The starting design is a 92-residue minibinder, and its target is a phosphoesterase, possibly one domain of a larger protein.

Target sequence: MKIGIVSDTHMMIKNMEKTIPYLKECDLIIHAGDNFTDSRYIHSMTNVGIIAVKGNCDFDAVEEEVVFEVANKTIFLCHGDKYGVKYGTNMLEKKATEVDADIVIFGHTHTPFREIKDGVLYINPGSTSLPRGVSYKSFVIMDIEEDDIKIEEIRI

Starting binder sequence: MAARLSGFSFPYFFFNRKKVREYVSAYIEKTGKTLEELLEELAEKIVANLDKKKKKKKFSLDDFMIYWWARNNSKLWKELERLVKEKLKERQ

Modelled complex:
């Protein structure tokens, strides 16, 4: 199962275009918000299914967070703004325990993040458009095969 | 647009209708289940998640694909609605 993970695309089409050659080869795309409507563009260009949430800059009447299972892993997807992710992952960790998450995917900080804490994988793909704390724009390709999870950060 | 069923709604997602049919057809072949059995299982899971007294069951990608297919087929959608209503009555 190959999953593309993008966030904080901020309506910047030229930046999103650079992700399309990678994302079109995925089985699923996950968009962690800002902006929710960018998922419509990415879907039109890839024809790959996308699960998306709204971010703090979104006003759409859609879900702010999702818990779902794929490839025998429980994923908690949110934008992160309601979980104080600018100040650390403590609130995400509490939520991960509550929902029995294996993987937590978030955005908001525009800063790539990848850590394993108590057996839970935390991923922020960074921003394809407006990076903070790093000099590069990024997204993630995650490959789940049985119990193995492989993460590749793609810099654009 | 988010779809609602007896006050329940799934997360918003973008899927091509052809890809959804291909996915669900492969899932039927893999599991050996009929579409009717898959709709009944989905209805049971929806109803279980409406019950505030019970631990909520997690939806899988398979569940989302079956739901989306039903949402885009009025006969399947009506059957899913019927099953959910029937199962809600059974839980009185």
């Amino acid at each position: 199962m190959k999953i593309g993970i993008v966030s904080d695309t901020h309506m910047m089409i030229k930046n999103m275009e650079k992700t399309i050659p990678y994302l079109k080869e995925c089985d699923l795309i996950i968009h962690a918000g800002d902006n929710f409507t960018d998922s419509r563009y990415i879907h039109s260009m890839t024809n790959v299914g996308i699960i998306a949430v709204k971010g703090n800059c979104d006003f759409d009447a859609v879900e702010e967070e999702v818990v779902f299972e794929v490839a025998n892993k429980t994923i908690f997807l949110c934008h992160g703004d309601k979980y104080g992710v600018k100040y650390g992952t403590n609130m995400l960790e509490k939520k991960a325990t509550e929902v029995d998450a294996d993987i937590v995917i978030f955005g908001h900080t525009h800063t790539p993040f990848r850590e394993i804490k108590d057996g839970v994988l935390y991923i922020n793909p960074g921003s394809t458009s407006l990076p903070r704390g790093v000099s590069y724009k990024s997204f993630v390709i995650m490959d789940i095969e049985e119990d193995d999870i492989k993460i590749e950060e793609i810099r654009i | 647009m988010a779809a609602r069923l007896s006050g329940f709604s799934f997360p918003y997602f973008f899927f091509n209708r052809k890809k959804v049919r291909e996915y669900v057809s492969a899932y039927i072949e893999k599991t050996g289940k009929t579409l009717e059995e898959l709709l009944e299982e989905l209805a049971e899971k929806i109803v279980a998640n409406l019950d505030k007294k019970k631990k909520k069951k997690k939806f899988s990608l398979d569940d989302f694909m079956i739901y989306w297919w039903a949402r885009n087929n009025s006969k399947l959608w009506k059957e899913l609605e019927r099953l959910v209503k029937e199962k809600l009555k059974e839980r009185q």

Every structure here is predicted, and every verdict on binding is computed from those models rather than measured.

The binder meets the target in two main places. Its first strand, Y12 to F14, runs beside the target strand containing I50 and reaches the helix carrying F36, S39, R40 and H43. Farther along, the binder's F59 and L61 make backbone hydrogen bonds to E69 on another target strand, while its F64 rests on the target's I51 and F68.

We compare each mutant with the parent sequence, meaning the best design so far. Mutated positions always belong to the binder.

## Mutant 1: N16L

We begin with N to L at position 16, in the loop after the first strand, where the asparagine lies against the target's N47 and hydrogen bonds to it. The mutant is a poorer predicted binder, and it cannot be placed reliably on the target. Leucine is similar in size but has no amide, so the missing hydrogen bond is a likely cause.

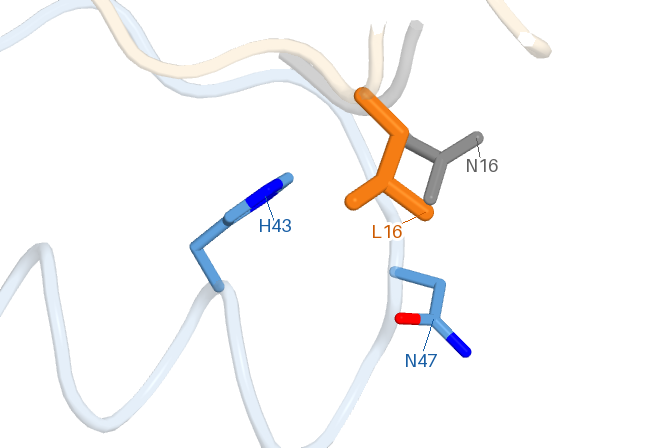
N to L at position 16 beside H43 and N47, with the old side chain in gray, the new one in orange and target residues in blue. Each close-up shows one of several predicted models, with close polar atoms joined by dashes; the text counts only contacts that most of the models share.

## Mutant 2: N16P

Now take N to P at position 16, replacing the same partner of the target's N47. This mutation is expected to hurt, and again no dependable complex emerges. Proline restricts the backbone, but it also lacks the amide, and that shared loss could explain both results.

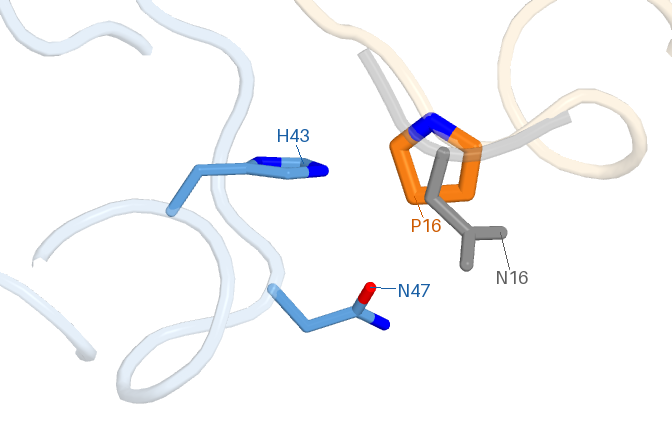
N to P at position 16, with the target's H43 and N47.

## Mutant 3: F14Y

Next is F to Y at position 14. This strand residue sets its ring against the target's F36, S39, R40, H43 and I50, and its backbone bonds to I50. We get a poorer predicted binder with an uncertain position on the target. Perhaps such close surroundings leave no room for an added hydroxyl.

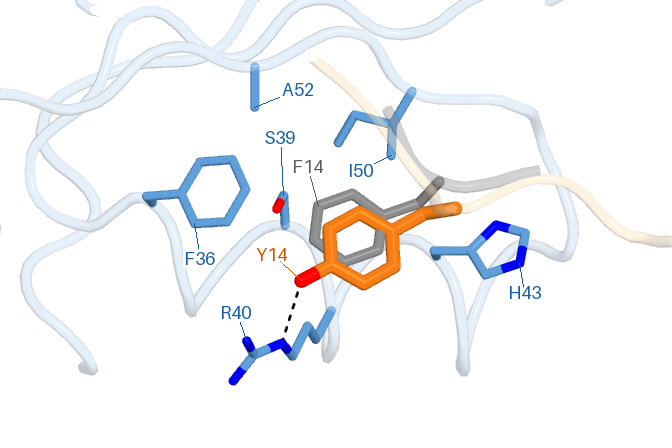
F to Y at position 14, among the target's F36, S39, R40, H43 and I50.

## Mutant 4: K58L

With K to L at position 58, we change a loop residue that touches the target's E69 and T74 and hydrogen bonds to the backbone of V99. Predicted binding is about the same, so we keep the parent sequence. Leucine gives up the hydrogen bond but adds contact with V67 and F68, plausibly an even trade.

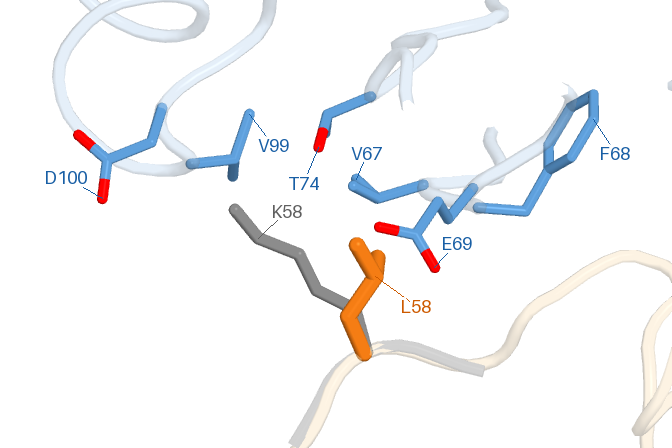
K to L at position 58, near the target's V67, F68, E69, T74 and V99.

## Mutant 5: F59W

Next door we have F to W at position 59, a loop residue whose backbone bonds to the target's E69. The larger ring is expected to hurt. The modelled complex becomes unreliable, possibly because tryptophan is too bulky to let the backbone lie along the target strand.

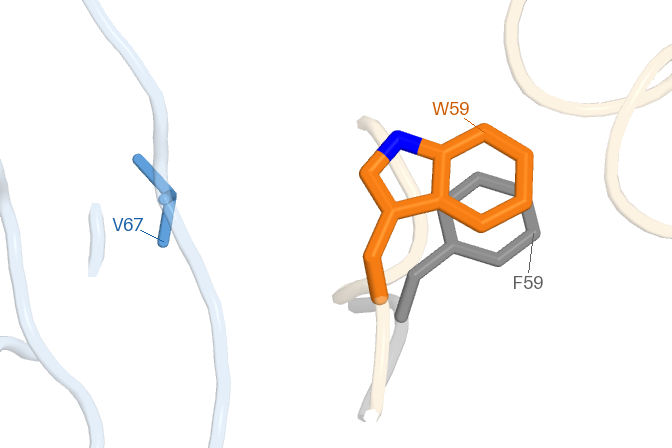
F to W at position 59, beside the target's V67.

## Mutant 6: Y12I

Back on the first strand, Y to I at position 12 replaces a tyrosine resting on the target's F36 and V62. The mutation is expected to make little difference and is not kept. Isoleucine reaches the same residues, suggesting that hydrophobic contact matters more here than the ring or hydroxyl.

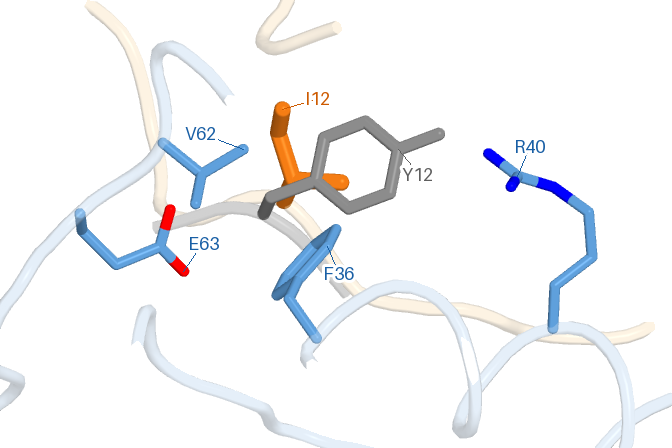
Y to I at position 12, with the target's F36 and V62.

## Mutant 7: P11Y

Just before that strand, P to Y at position 11 changes a loop proline that touches the target's V66. The result is a poorer predicted binder, with no trustworthy placement. Proline may hold the loop in a useful shape, or tyrosine may simply be too large.

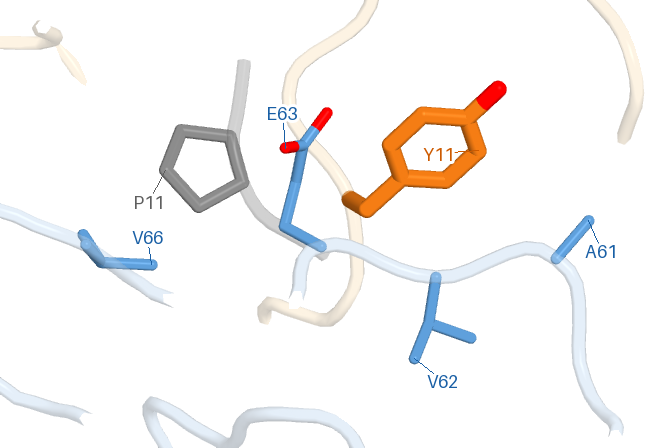
P to Y at position 11, near the target's V62, E63 and V66.

## Mutant 8: A3F, S9P, F13V, F14I

This mutant combines A to F at position 3, S to P at position 9, F to V at position 13 and F to I at position 14. A3 has no lasting target contact, and S9 only grazes the target's E63. F13 touches I51, while F14 lies against the target helix and I50.

Together they give a much better predicted binder, which becomes the parent sequence. F3 still makes no lasting contact, P9 settles against E63, and V13 keeps I51. I14 retains S39, R40, H43 and the backbone bond to I50, though it no longer reaches F36. Nearby, the binder's F10 gains a backbone bond to E63, P11 reaches I51, and Y12 reaches S39.

Valine and isoleucine favor strands and proline stiffens loops, so the segment may be better shaped for the target. We cannot credit any single mutation.

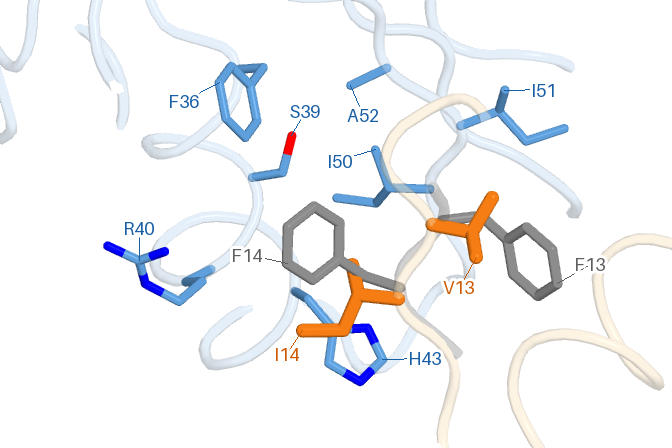
F to V at position 13 and F to I at position 14, with the target's S39, R40, H43, I50 and I51.

## Mutant 9: F15Y

On this new parent sequence, we try F to Y at position 15, a loop residue lying over the target's G49. The mutation is expected to hurt badly. Tyrosine still touches G49, and the binder's N16 and K58 gain hydrogen bonds. However, F10 loses its backbone bond to the target's E63, and Y12 loses both its contact with S39 and a backbone bond to A52. The slightly longer side chain may push the strand out of alignment.

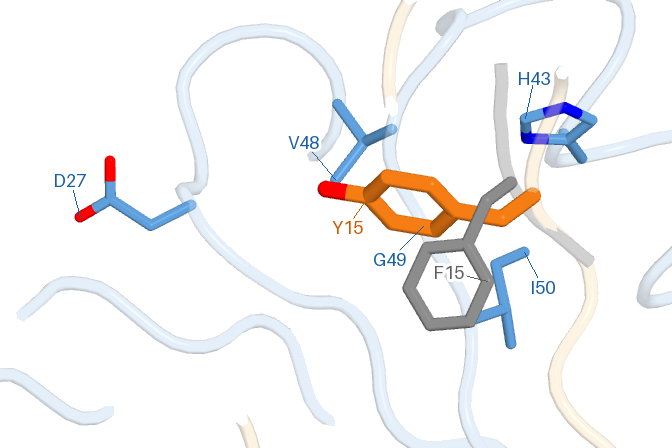
F to Y at position 15, near the target's H43, V48, G49 and I50.

## Mutant 10: I14E, K19N, F59Y, F64P

Here we have I to E at position 14, K to N at position 19, F to Y at position 59 and F to P at position 64. I14 meets the target helix and bonds to I50, K19 brushes N47, and F59 bonds to E69. F64, in the binder's third helix, covers the target's I51, V66 and F68.

This is a much poorer predicted binder, and its placement is unresolved. A charge at a closely packed strand position and a proline in a helix are both plausible causes, but we cannot separate the effects.

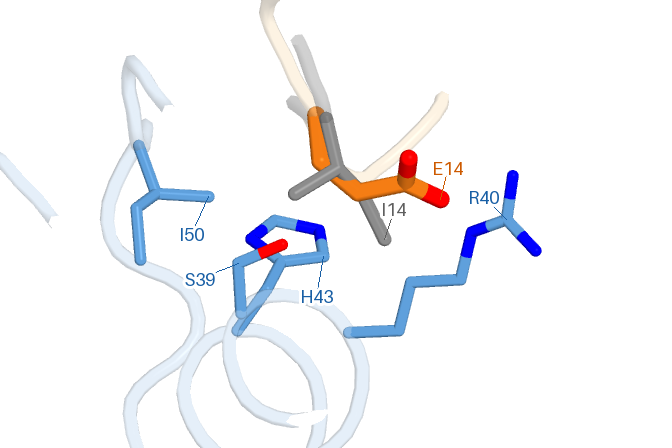
I to E at position 14, with the target's S39, R40, H43 and I50.

## Mutant 11: F10L

Consider F to L at position 10, a loop residue whose backbone bonds to the target's E63. Leucine is expected to hurt. The backbone bond survives, so the contacts do not explain the decline.

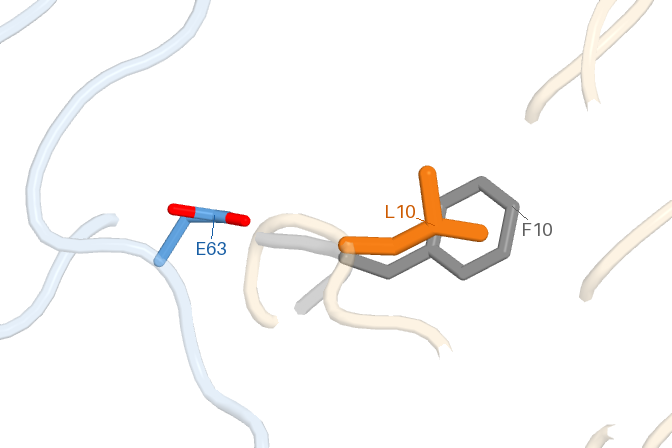
F to L at position 10, beside the target's E63.

## Mutant 12: K55P

K to P at position 55 alters a loop lysine that has no persistent target contact in this parent sequence. The mutant is neither a better nor a poorer predicted binder, and we leave it behind. Proline makes no lasting contact either, which probably explains the tolerance.

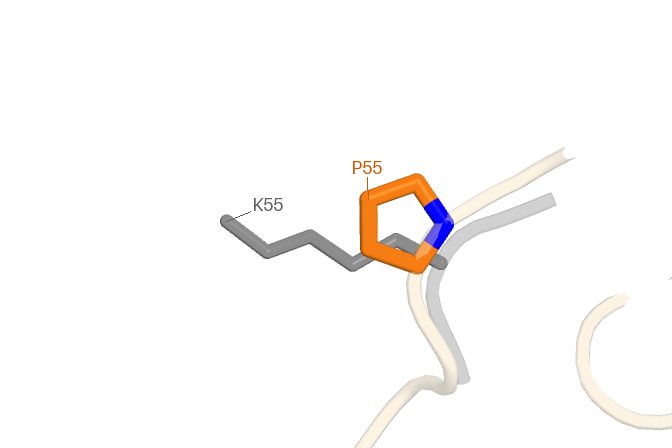
K to P at position 55, with no target residue close enough to be drawn.

## Mutant 13: K58Q, F59Y, L61I, F64Y

These mutations are K to Q at position 58, F to Y at position 59, L to I at position 61 and F to Y at position 64. K58 touches the target's V67, E69 and T74, hydrogen bonding to T74. F59 and L61 make backbone bonds to E69, L61 also meets L28 and V70, and F64 covers I51, V66 and F68.

The combination is expected to hurt severely, and it yields no reliable complex. Branching near the helix backbone at 61 or a hydroxyl in the hydrophobic contact at 64 could be responsible, though neither is tested alone.

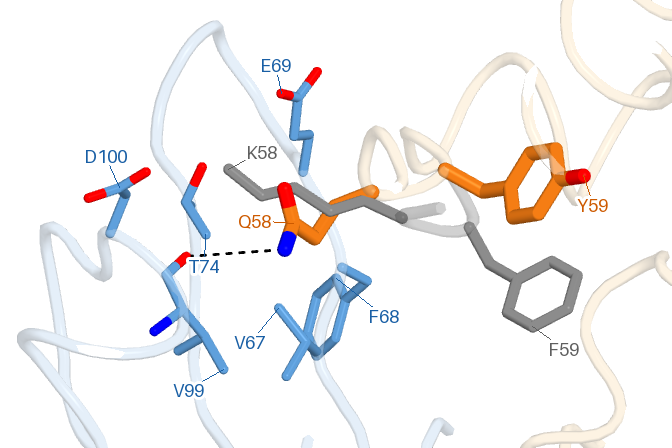
K to Q at position 58 and F to Y at position 59, near the target's V67, F68, E69 and T74.

## Mutant 14: F59Y

Now we take F to Y at position 59 by itself, where phenylalanine makes a backbone bond to the target's E69. The mutant is a better predicted binder and becomes the parent sequence.

Tyrosine keeps that bond, adds a backbone bond to V67 and rests against V66. The binder's K58 gains contact with F68 and a salt bridge to E69 while no longer resting on T74, and P11 and V13 lose contact with I51. Closer pairing with the target strand probably explains the gain, with tyrosine fitting where the bulkier tryptophan may not. This also suggests that the losses in mutants 10 and 13 involve their other mutations.

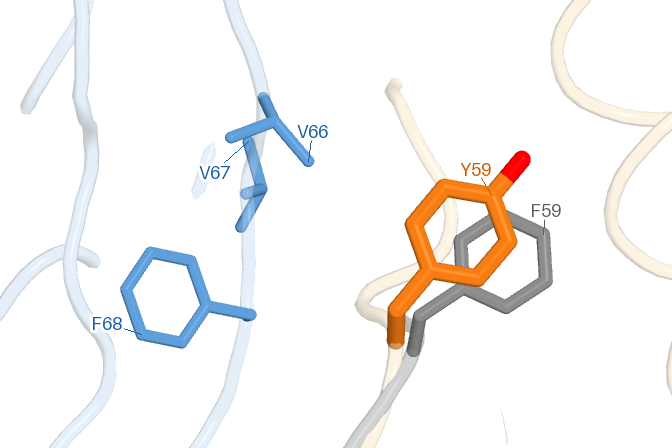
F to Y at position 59, with the target's V66, V67 and F68.

## Mutant 15: F10A

In this parent sequence, F to A at position 10 trims a residue with backbone bonds to the target's A61 and E63. We get a far poorer predicted binder. Alanine keeps only the bond to E63, and the binder's I14 trades contact with I50 for S39. Since leucine also falls short, the ring may help shape this loop, although the contacts do not show how.

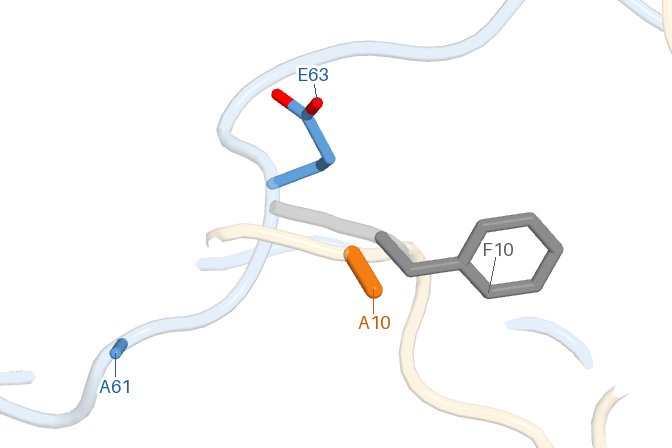
F to A at position 10, near the target's A61 and E63.

## Mutant 16: F15W

With F to W at position 15, we return to the ring lying over the target's G49. Tryptophan is expected to hurt a great deal, leaving the binding arrangement uncertain. Together with the tyrosine result, this suggests little room for anything larger than phenylalanine.

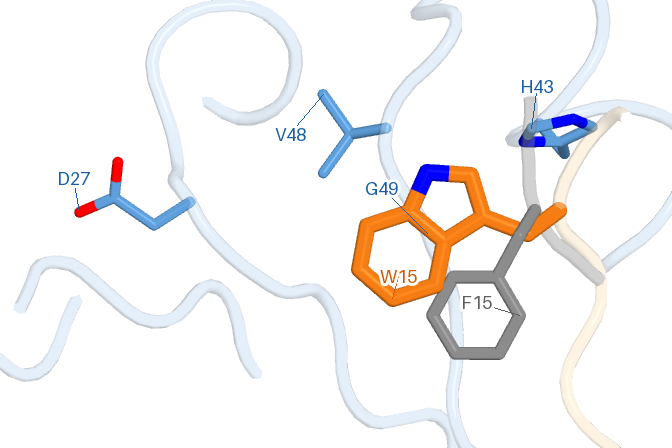
F to W at position 15, near the target's H43, V48 and G49.

## Mutant 17: K56L

K to L at position 56 replaces a loop lysine that leans on the target's V67. The mutation is expected to help, and it joins the parent sequence. Leucine touches the same valine, so no new contact explains the gain, but an uncharged, hydrophobic side chain may suit that partner better.

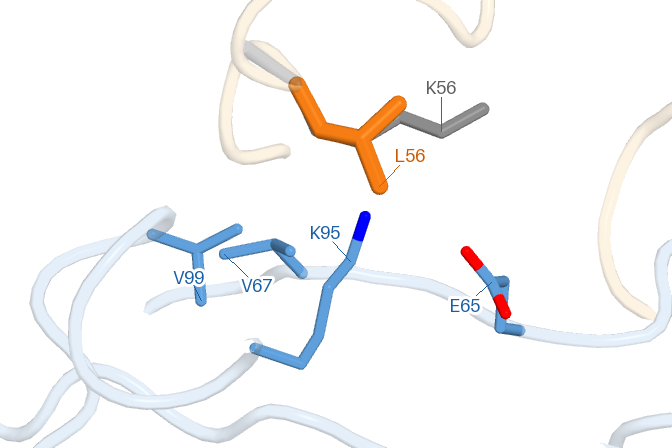
K to L at position 56, with the target's E65, V67, K95 and V99.

## Mutant 18: F10A, I14A, N16P, Y59A

Here we combine F to A at position 10, I to A at position 14, N to P at position 16 and Y to A at position 59. F10 bonds to the target's E63, I14 meets H43 and I50, and N16 bonds to N47. Y59 touches V66 and pairs with V67 and E69.

The mutant is a much poorer predicted binder, with no dependable placement. The mutations at 10 and 16 are each unfavorable alone in earlier parent sequences, so we learn little about the alanines at 14 and 59.

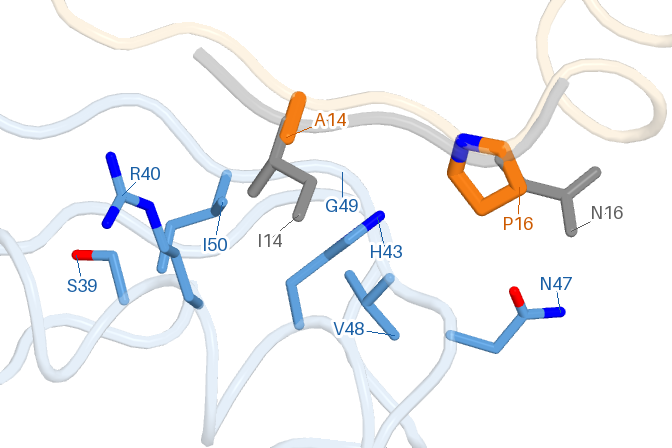
I to A at position 14 and N to P at position 16, near the target's H43, N47 and I50.

## What the predictions favor

The best design overall is mutant 17, which carries A3F, S9P, F13V, F14I, K56L and F59Y. It is a far better predicted binder than the starting design, and its interface is modelled with confidence.

Final binder sequence: MAFRLSGFPFPYVIFNRKKVREYVSAYIEKTGKTLEELLEELAEKIVANLDKKKKLKKYSLDDFMIYWWARNNSKLWKELERLVKEKLKERQ

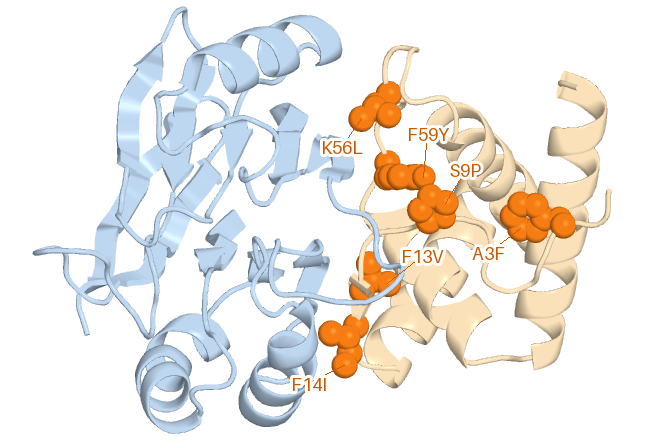
The whole final complex, with the target in pale blue, the binder in pale orange and side chains that differ from the start as orange spheres.

The predictions favor a binder that pairs its backbone with the target in two regions. In one, binder positions 10, 12 and 14 bond to the target's E63, A52 and I50. The preferred residues are phenylalanine at 10 and 15, proline at 11, and asparagine at 16 to meet the target's N47. Position 12 accepts tyrosine or isoleucine in the starting design. Proline at 9, valine at 13 and isoleucine at 14 are supported only as part of a group.

In the other region, the predictions favor tyrosine at 59, pairing with the target's V67 and E69, and leucine at 56 against V67. Position 58 tolerates lysine or leucine where tested. The binder's L61 and F64 cover a hydrophobic surface formed by the target's L28, I51, V66, F68 and V70, though neither is varied alone.

What the predictions warn against is shrinking position 10, losing the amide at 16, placing tyrosine at 11 or 14, using tryptophan at 59, or making the ring at 15 any larger.